# Designing a nanobody against SkfE

The target is SkfE, a SkfA peptide export ATP-binding protein from Clostridia, possibly represented here by one domain.

Target sequence: MELLEYRHIYKRFGDKQVLEDINISIPRGKIIGLLGKNGQGKTTMIKLANDLLVPDQGIVLVNGQPIGVASKQIIAYLPERTYLDKNLTVAQIIAFFMDFYTDFDQDKARRLLADLDLDSRQRLNKMSKGMQEKVHLVLVMSRDADLYILDEPLGGVDPATRDYILKTILTNFKENASVLL

Starting nanobody: QVKLEESGGGSVQTGGSLRLTCAASGRTLSYVNMGWFRQAPGKEREFVSGITRTGDDVGYADSVKGRFTISRDNAKNTVDLQMNSLKPEDTAIYYCAAQPLVFPGWGPEFFHYWGQGTQVTVSS

Numbering is sequential along each chain, without antibody conventions. All structures and binding changes are computed, and none is confirmed by measurement.

The binder's CDR3 lies across an aromatic surface, with Val102 nestled among target Leu84, Leu88, Ile93, Phe96 and Phe97. CDR1 and CDR3 surround target Phe100, while framework Glu44 and Arg45 form salt bridges with target Lys47 and Asp51. Each trial mutates the template, the best design so far.

## Trial 1

What happens to binding with F103E + P104A + H112Y?

Prediction: It gets much weaker, and no reliable pose emerges. In the template, CDR3 Phe103 rests against target Tyr83 and Leu84, Pro104 against Asp85, and His112 against Gln73, Phe100 and Tyr101. Putting a charge on Phe103's hydrophobic patch is a plausible cause, though no mutation is isolated.

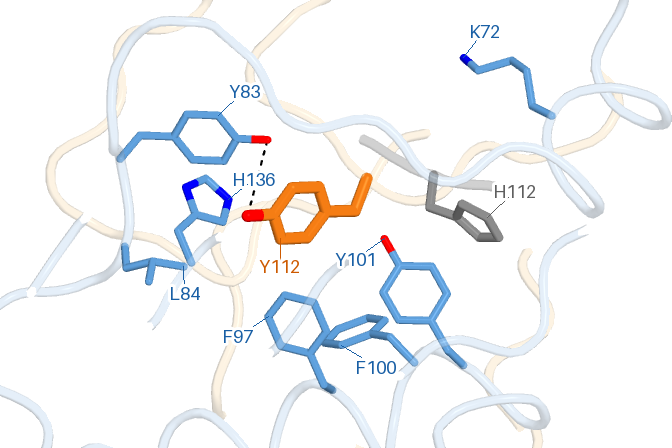
H112Y near target Phe100 and Tyr101, with the old side chain gray, the new one orange and target residues blue. The close-ups each come from a single predicted structure, whose polar contacts are dashed; the description keeps to bonds found in a majority of the models.

## Trial 2

Would D56T + Q99E + F110L hurt the binder's grip?

Prediction: Yes, badly, leaving its placement uncertain. CDR2 Asp56 has no lasting contact, and CDR3 Gln99 only grazes target Phe100. Phe110 covers target Pro79 and Tyr83, but these contacts alone cannot explain the loss.

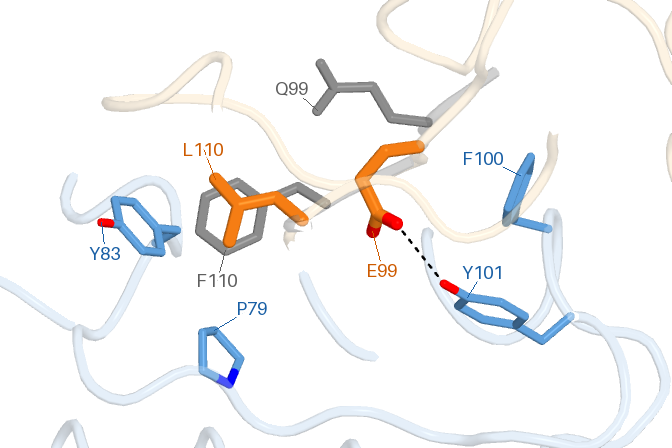
F110L + Q99E with target Pro79, Tyr83 and Phe100.

## Trial 3

Is binding enhanced by P108I + F110L + H112Q?

Prediction: No, it is greatly diminished, with no dependable pose. Binder Pro108 hardly reaches target Leu52 but may shape CDR3. Removing it along with the rings of Phe110 and His112 could cost both rigidity and packing.

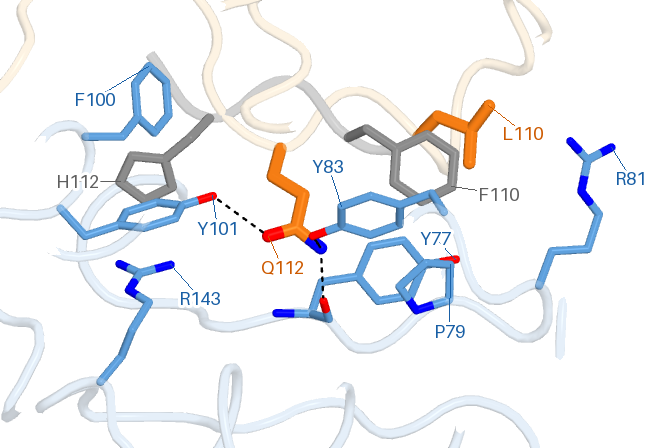
H112Q + F110L with target Tyr83, Phe100 and Tyr101.

## Trial 4

How does binding respond to V32H + A98P + L101R?

Prediction: It falls sharply, and the complex is poorly defined. CDR1 Val32 and CDR3 Ala98 touch target Phe100, and binder Leu101 touches target Phe96. Added bulk, a constrained backbone and a charge may each suit this nonpolar surface poorly.

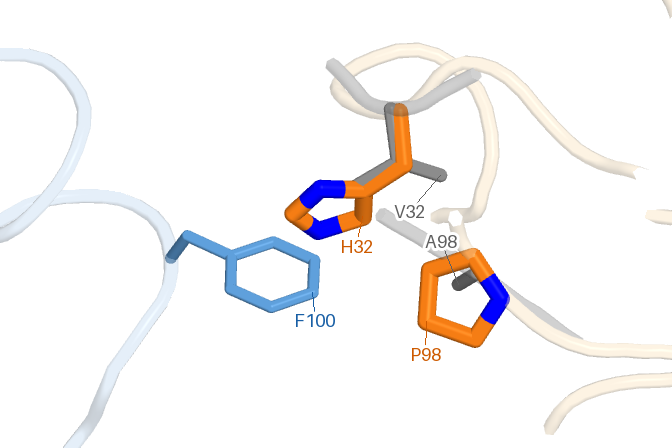
V32H + A98P laid onto the template's pose, beside target Phe100.

## Trial 5

Would R27N + A98D + L101F loosen the binder's hold?

Prediction: Yes, considerably, and no clear pose remains. CDR1 Arg27 hydrogen-bonds to the backbone of target Asp99 and Phe100, which the shorter asparagine may not reach. Binder Asp98 would also bring charge against target Phe100.

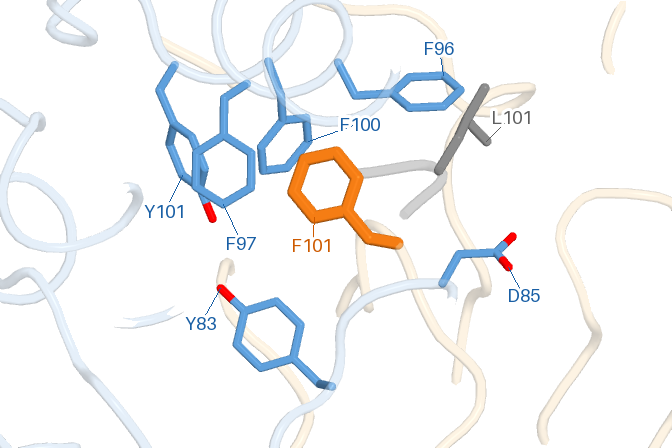
L101F near target Phe96, Phe97 and Phe100.

## Trial 6

Does R27E + P104K + Y113K strengthen binding?

Prediction: No, it weakens it greatly, leaving the docking unresolved. Glutamate cannot donate binder Arg27's hydrogen bonds. CDR3 Tyr113 lies against target Gln73 and Phe100 and bonds to the latter's backbone, a fit that flexible lysine probably cannot copy.

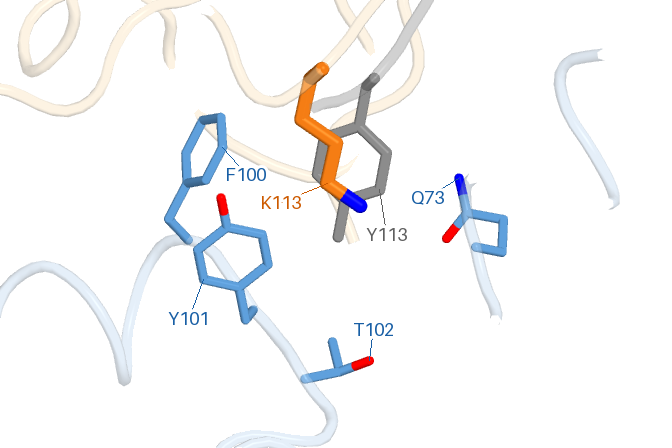
Y113K near target Gln73 and Phe100.

## Trial 7

What becomes of binding with R27K + A98I + V102F?

Prediction: It drops steeply, without a trustworthy pose. Binder Val102 already occupies a hydrophobic pocket and Ala98 abuts target Phe100, so larger side chains may crowd both sites. Lysine keeps Arg27's charge but changes its bonding geometry.

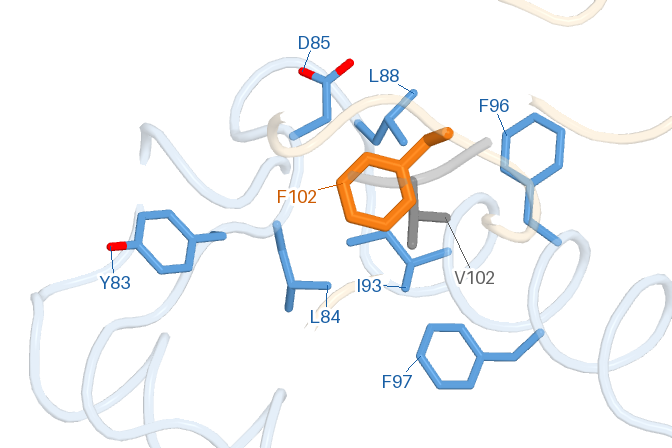
V102F laid onto the template's pose, among target Leu84, Leu88, Ile93, Phe96 and Phe97.

## Trial 8

Would R27K + E109Q + Y113F harm binding?

Prediction: Yes, severely, and the binder finds no settled position. These mild-looking mutations remove binder Arg27's guanidinium, Tyr113's hydroxyl and the charge of Glu109, which lies against target Tyr77. Precise polar contacts near target Phe100 may matter.

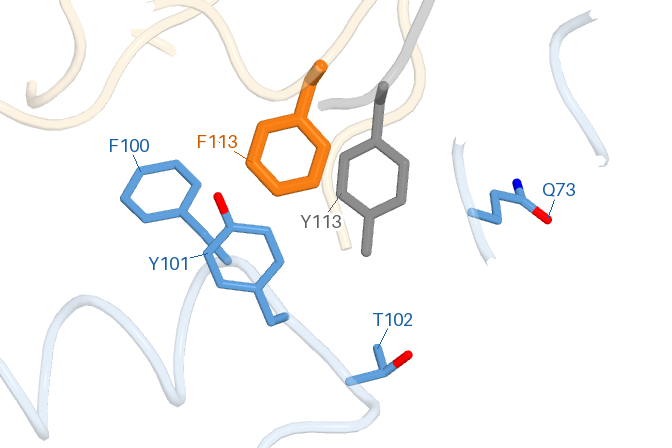
Y113F beside target Gln73 and Phe100.

## Trial 9

Is binding enhanced by Q99E + F110L + H112Y?

Prediction: Yes, and this becomes the template. Binder Tyr112 keeps histidine's packing partners, adds target Arg143, and hydrogen-bonds to Arg143 and the Gln73 backbone. Binder Leu110 retains target Tyr83 but loses Pro79, while Glu99 remains peripheral. In CDR1, Arg27, Leu29 and Ser30 gain contacts with target Thr102, Phe100 and Asp99, respectively.

Tyrosine's longer reach is an appealing explanation, but all three mutations have appeared in losing variants, so their context evidently matters.

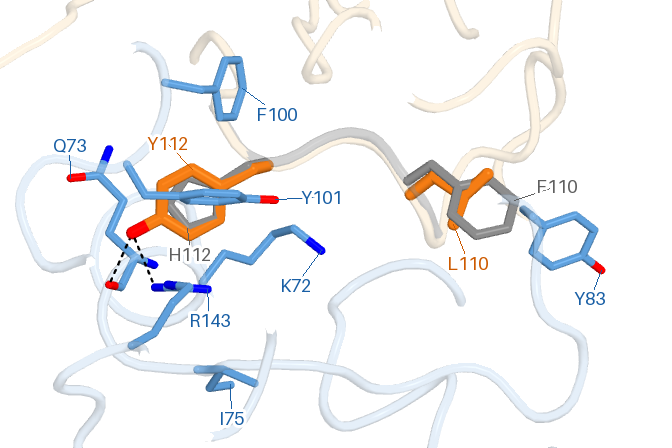
H112Y + F110L with target Gln73, Tyr83, Phe100 and Arg143.

## Trial 10

What happens to binding with E99R + V102I + F103Y?

Prediction: It gets much weaker. Binder Ile102 keeps valine's contacts, Tyr103 adds a hydrogen bond to target His136, and Arg99 only brushes target Phe100. However, CDR1 loses its contacts with target Thr102 and, through Arg27 and Leu29, with Phe100. That may contribute, although the local contacts do not explain the drop.

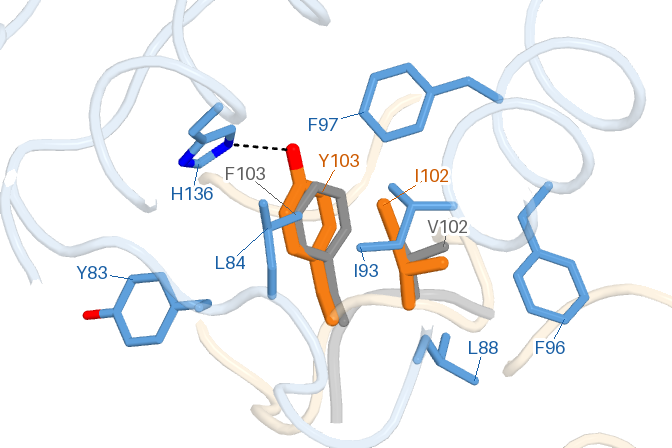
V102I + F103Y with target Leu84, Phe96, Phe97 and His136.

## Trial 11

Would S30L + Y31I + L110D hurt the binder's grip?

Prediction: Yes, greatly, with no convincing pose. In the template, the backbone of CDR1 Ser30 bonds to target Asp99, and Tyr31 rests on target Phe96 and Asp99. Losing that ring, or bringing aspartate against target Tyr83, could be responsible.

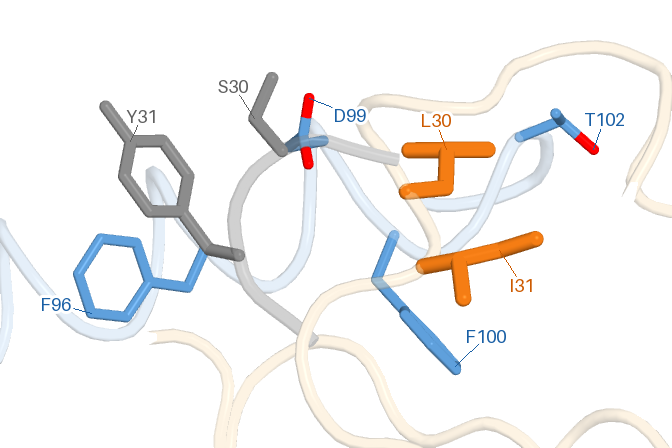
Y31I + S30L laid onto the template's pose, near target Phe96 and Asp99.

## Trial 12

Does L29H + P104L + Y112A improve binding?

Prediction: No, it diminishes it. Binder Ala112 still touches target Phe100 and Tyr101 but loses Gln73 and Arg143. Binder His29 lets go of target Phe100, and neighbouring CDR1 contacts slip. Binder Leu104 gains a backbone hydrogen bond to target Tyr83, apparently too little compensation.

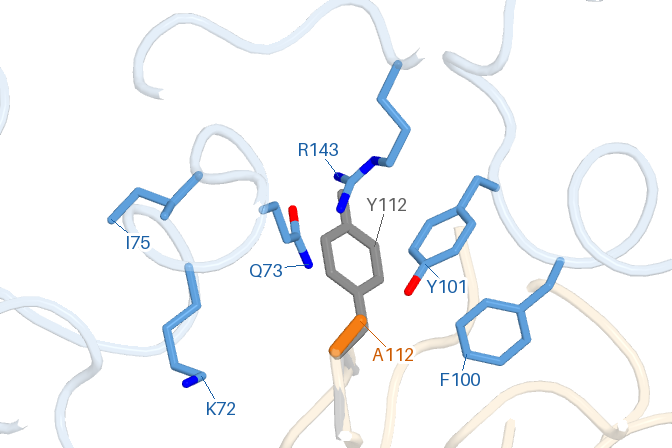
Y112A with target Gln73, Phe100, Tyr101 and Arg143.

## Trial 13

How does binding fare with P108D + F111Y + Y112F?

Prediction: It declines sharply, and the pose becomes uncertain. Binder Pro108 and Phe111 only skim target Leu52 and Lys72, so their replacements may act through loop shape. Phenylalanine also lacks binder Tyr112's hydrogen-bonding hydroxyl.

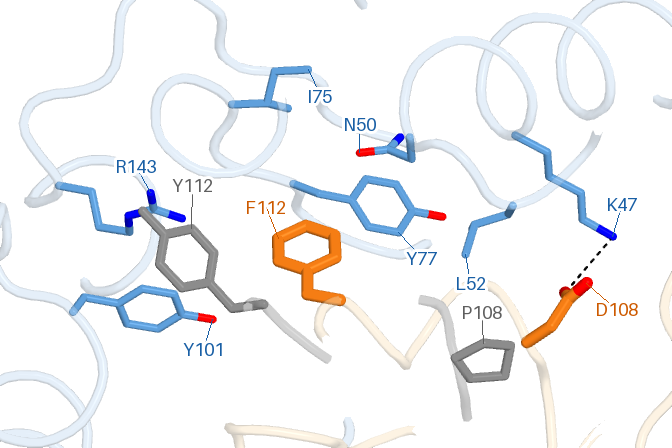
Y112F + P108D with target Leu52, Tyr101 and Arg143.

## Trial 14

Would L29P + P100V + Y112F weaken binding?

Prediction: Yes, substantially. Binder Phe112 preserves the packing but loses the hydrogen bonds to target Gln73 and Arg143, which suggests the hydroxyl is useful. Binder Val100 gains target Phe96 and Phe97, but Pro29 leaves Phe100 and other CDR1 contacts loosen, so the blame may be shared.

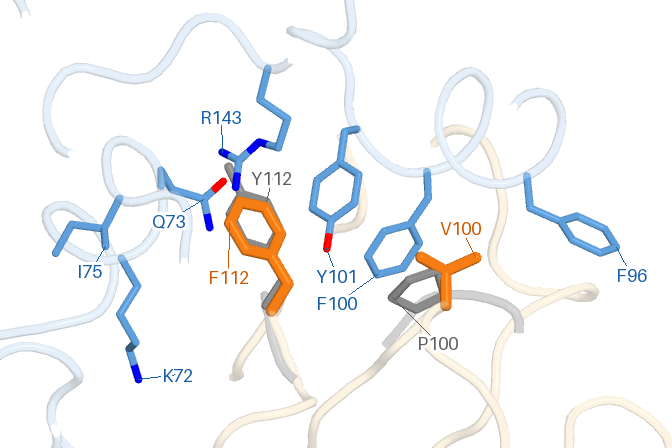
Y112F + P100V with target Gln73, Phe96, Phe100 and Arg143.

## Trial 15

Is binding enhanced by S30N + L101G + P104A?

Prediction: Yes, and this becomes the template. Binder Asn30 keeps the backbone bond to target Asp99 and adds a side-chain bond and packing. Binder Ala104 trades contact with target Asp85 for a backbone bond to Tyr83, plausibly because alanine has the amide hydrogen that proline lacks.

Binder Leu101 has no steady partner in the previous template, and glycine, which just grazes target Leu88 and Phe96, may let the loop settle. Binder Pro100 and Phe103 gain target Phe97 and His136, respectively. No single mutation can take the credit.

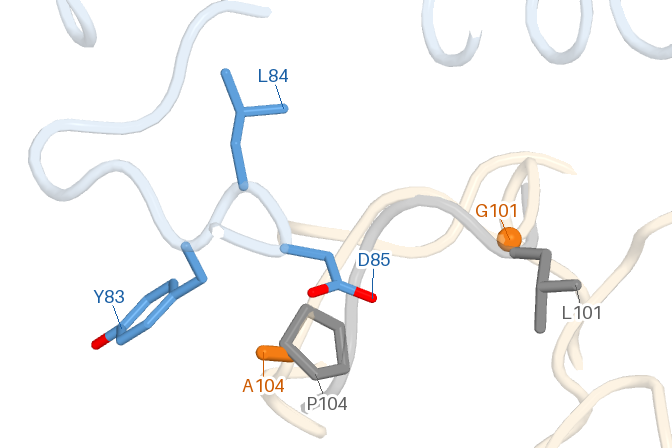
P104A + L101G with target Tyr83, Leu84 and Asp85.

## Trial 16

What happens to binding with G101Y + L110W + Y112E?

Prediction: It gets far weaker, with no credible pose. Large rings may crowd CDR3 near target Phe96 and Tyr83. Glutamate could in principle pair with target Arg143, but it gives up binder Tyr112's aromatic packing.

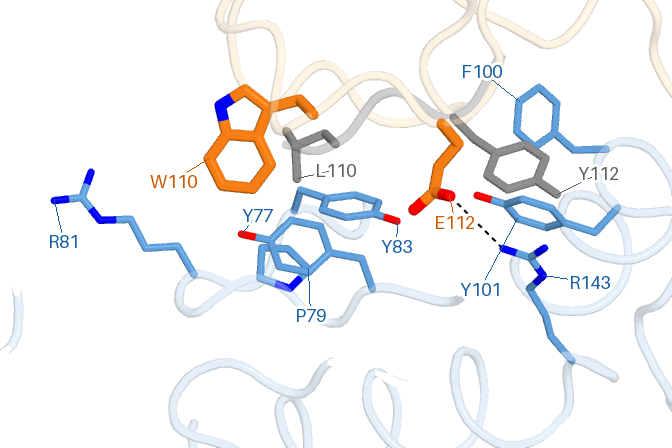
Y112E + L110W with target Tyr83, Tyr101 and Arg143.

## Trial 17

Would N30L + E99R + F103W hurt the binder's grip?

Prediction: Yes, greatly. Binder Leu30 loses target Asp99 entirely, and Arg99 still barely reaches target Phe100. Binder Trp103 gains target Phe97 as Pro100 loses it, and framework Arg45 sits near the like-charged target Lys72. The lost Asp99 bonds are a likely contributor.

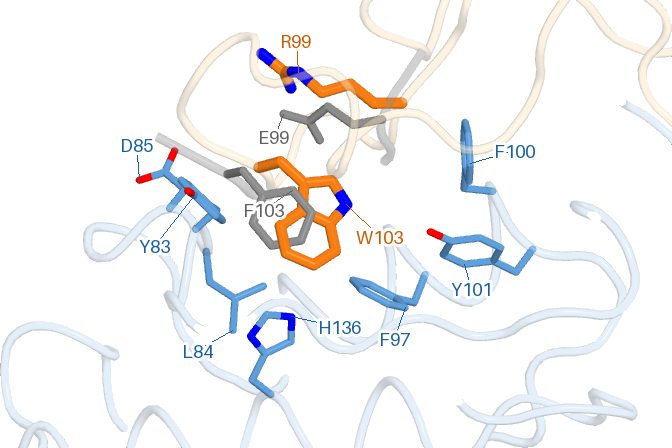
F103W + E99R with target Tyr83, Phe97, Phe100 and His136.

## The best design

The design from trial 15 is best overall and is predicted to bind far better than the start. It carries S30N + Q99E + L101G + P104A + F110L + H112Y.

Final sequence: QVKLEESGGGSVQTGGSLRLTCAASGRTLNYVNMGWFRQAPGKEREFVSGITRTGDDVGYADSVKGRFTISRDNAKNTVDLQMNSLKPEDTAIYYCAAEPGVFAGWGPELFYYWGQGTQVTVSS

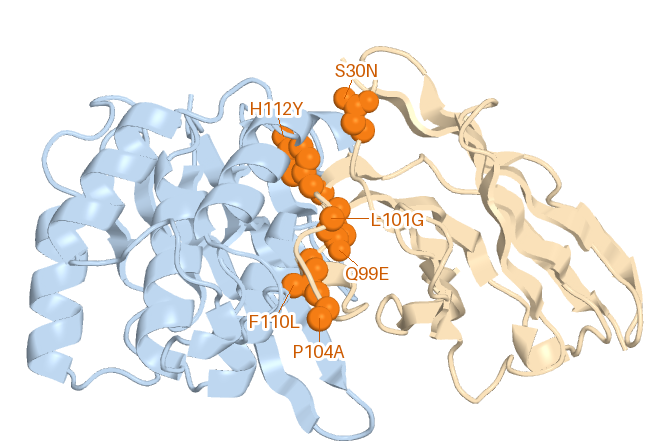
The final complex, with the target pale blue, the binder pale orange and the mutated side chains as orange spheres.

## What this target wants

The predictions favor a hydrophobic core on the binder. Val102 fills the pocket, Phe103 and Leu110 cover target Tyr83, and Leu29, Val32, Ala98, Pro100 and Tyr113 surround target Phe100.

Around that core, they favor well-placed hydrogen bonds: binder Arg27 and Asn30 at target Asp99, Tyr112 reaching target Gln73 and Arg143, and a free backbone amide at binder position 104. Framework Glu44 and Arg45 hold the edge, though neither is varied.

Because the mutations come in groups, the cautions are tentative. In the binder, the predictions argue against charge at positions 98, 103 and 110, large side chains at 101, enlarging Val102 or Phe103, leucine at 30, arginine at 99, and replacing Arg27 or Tyr112.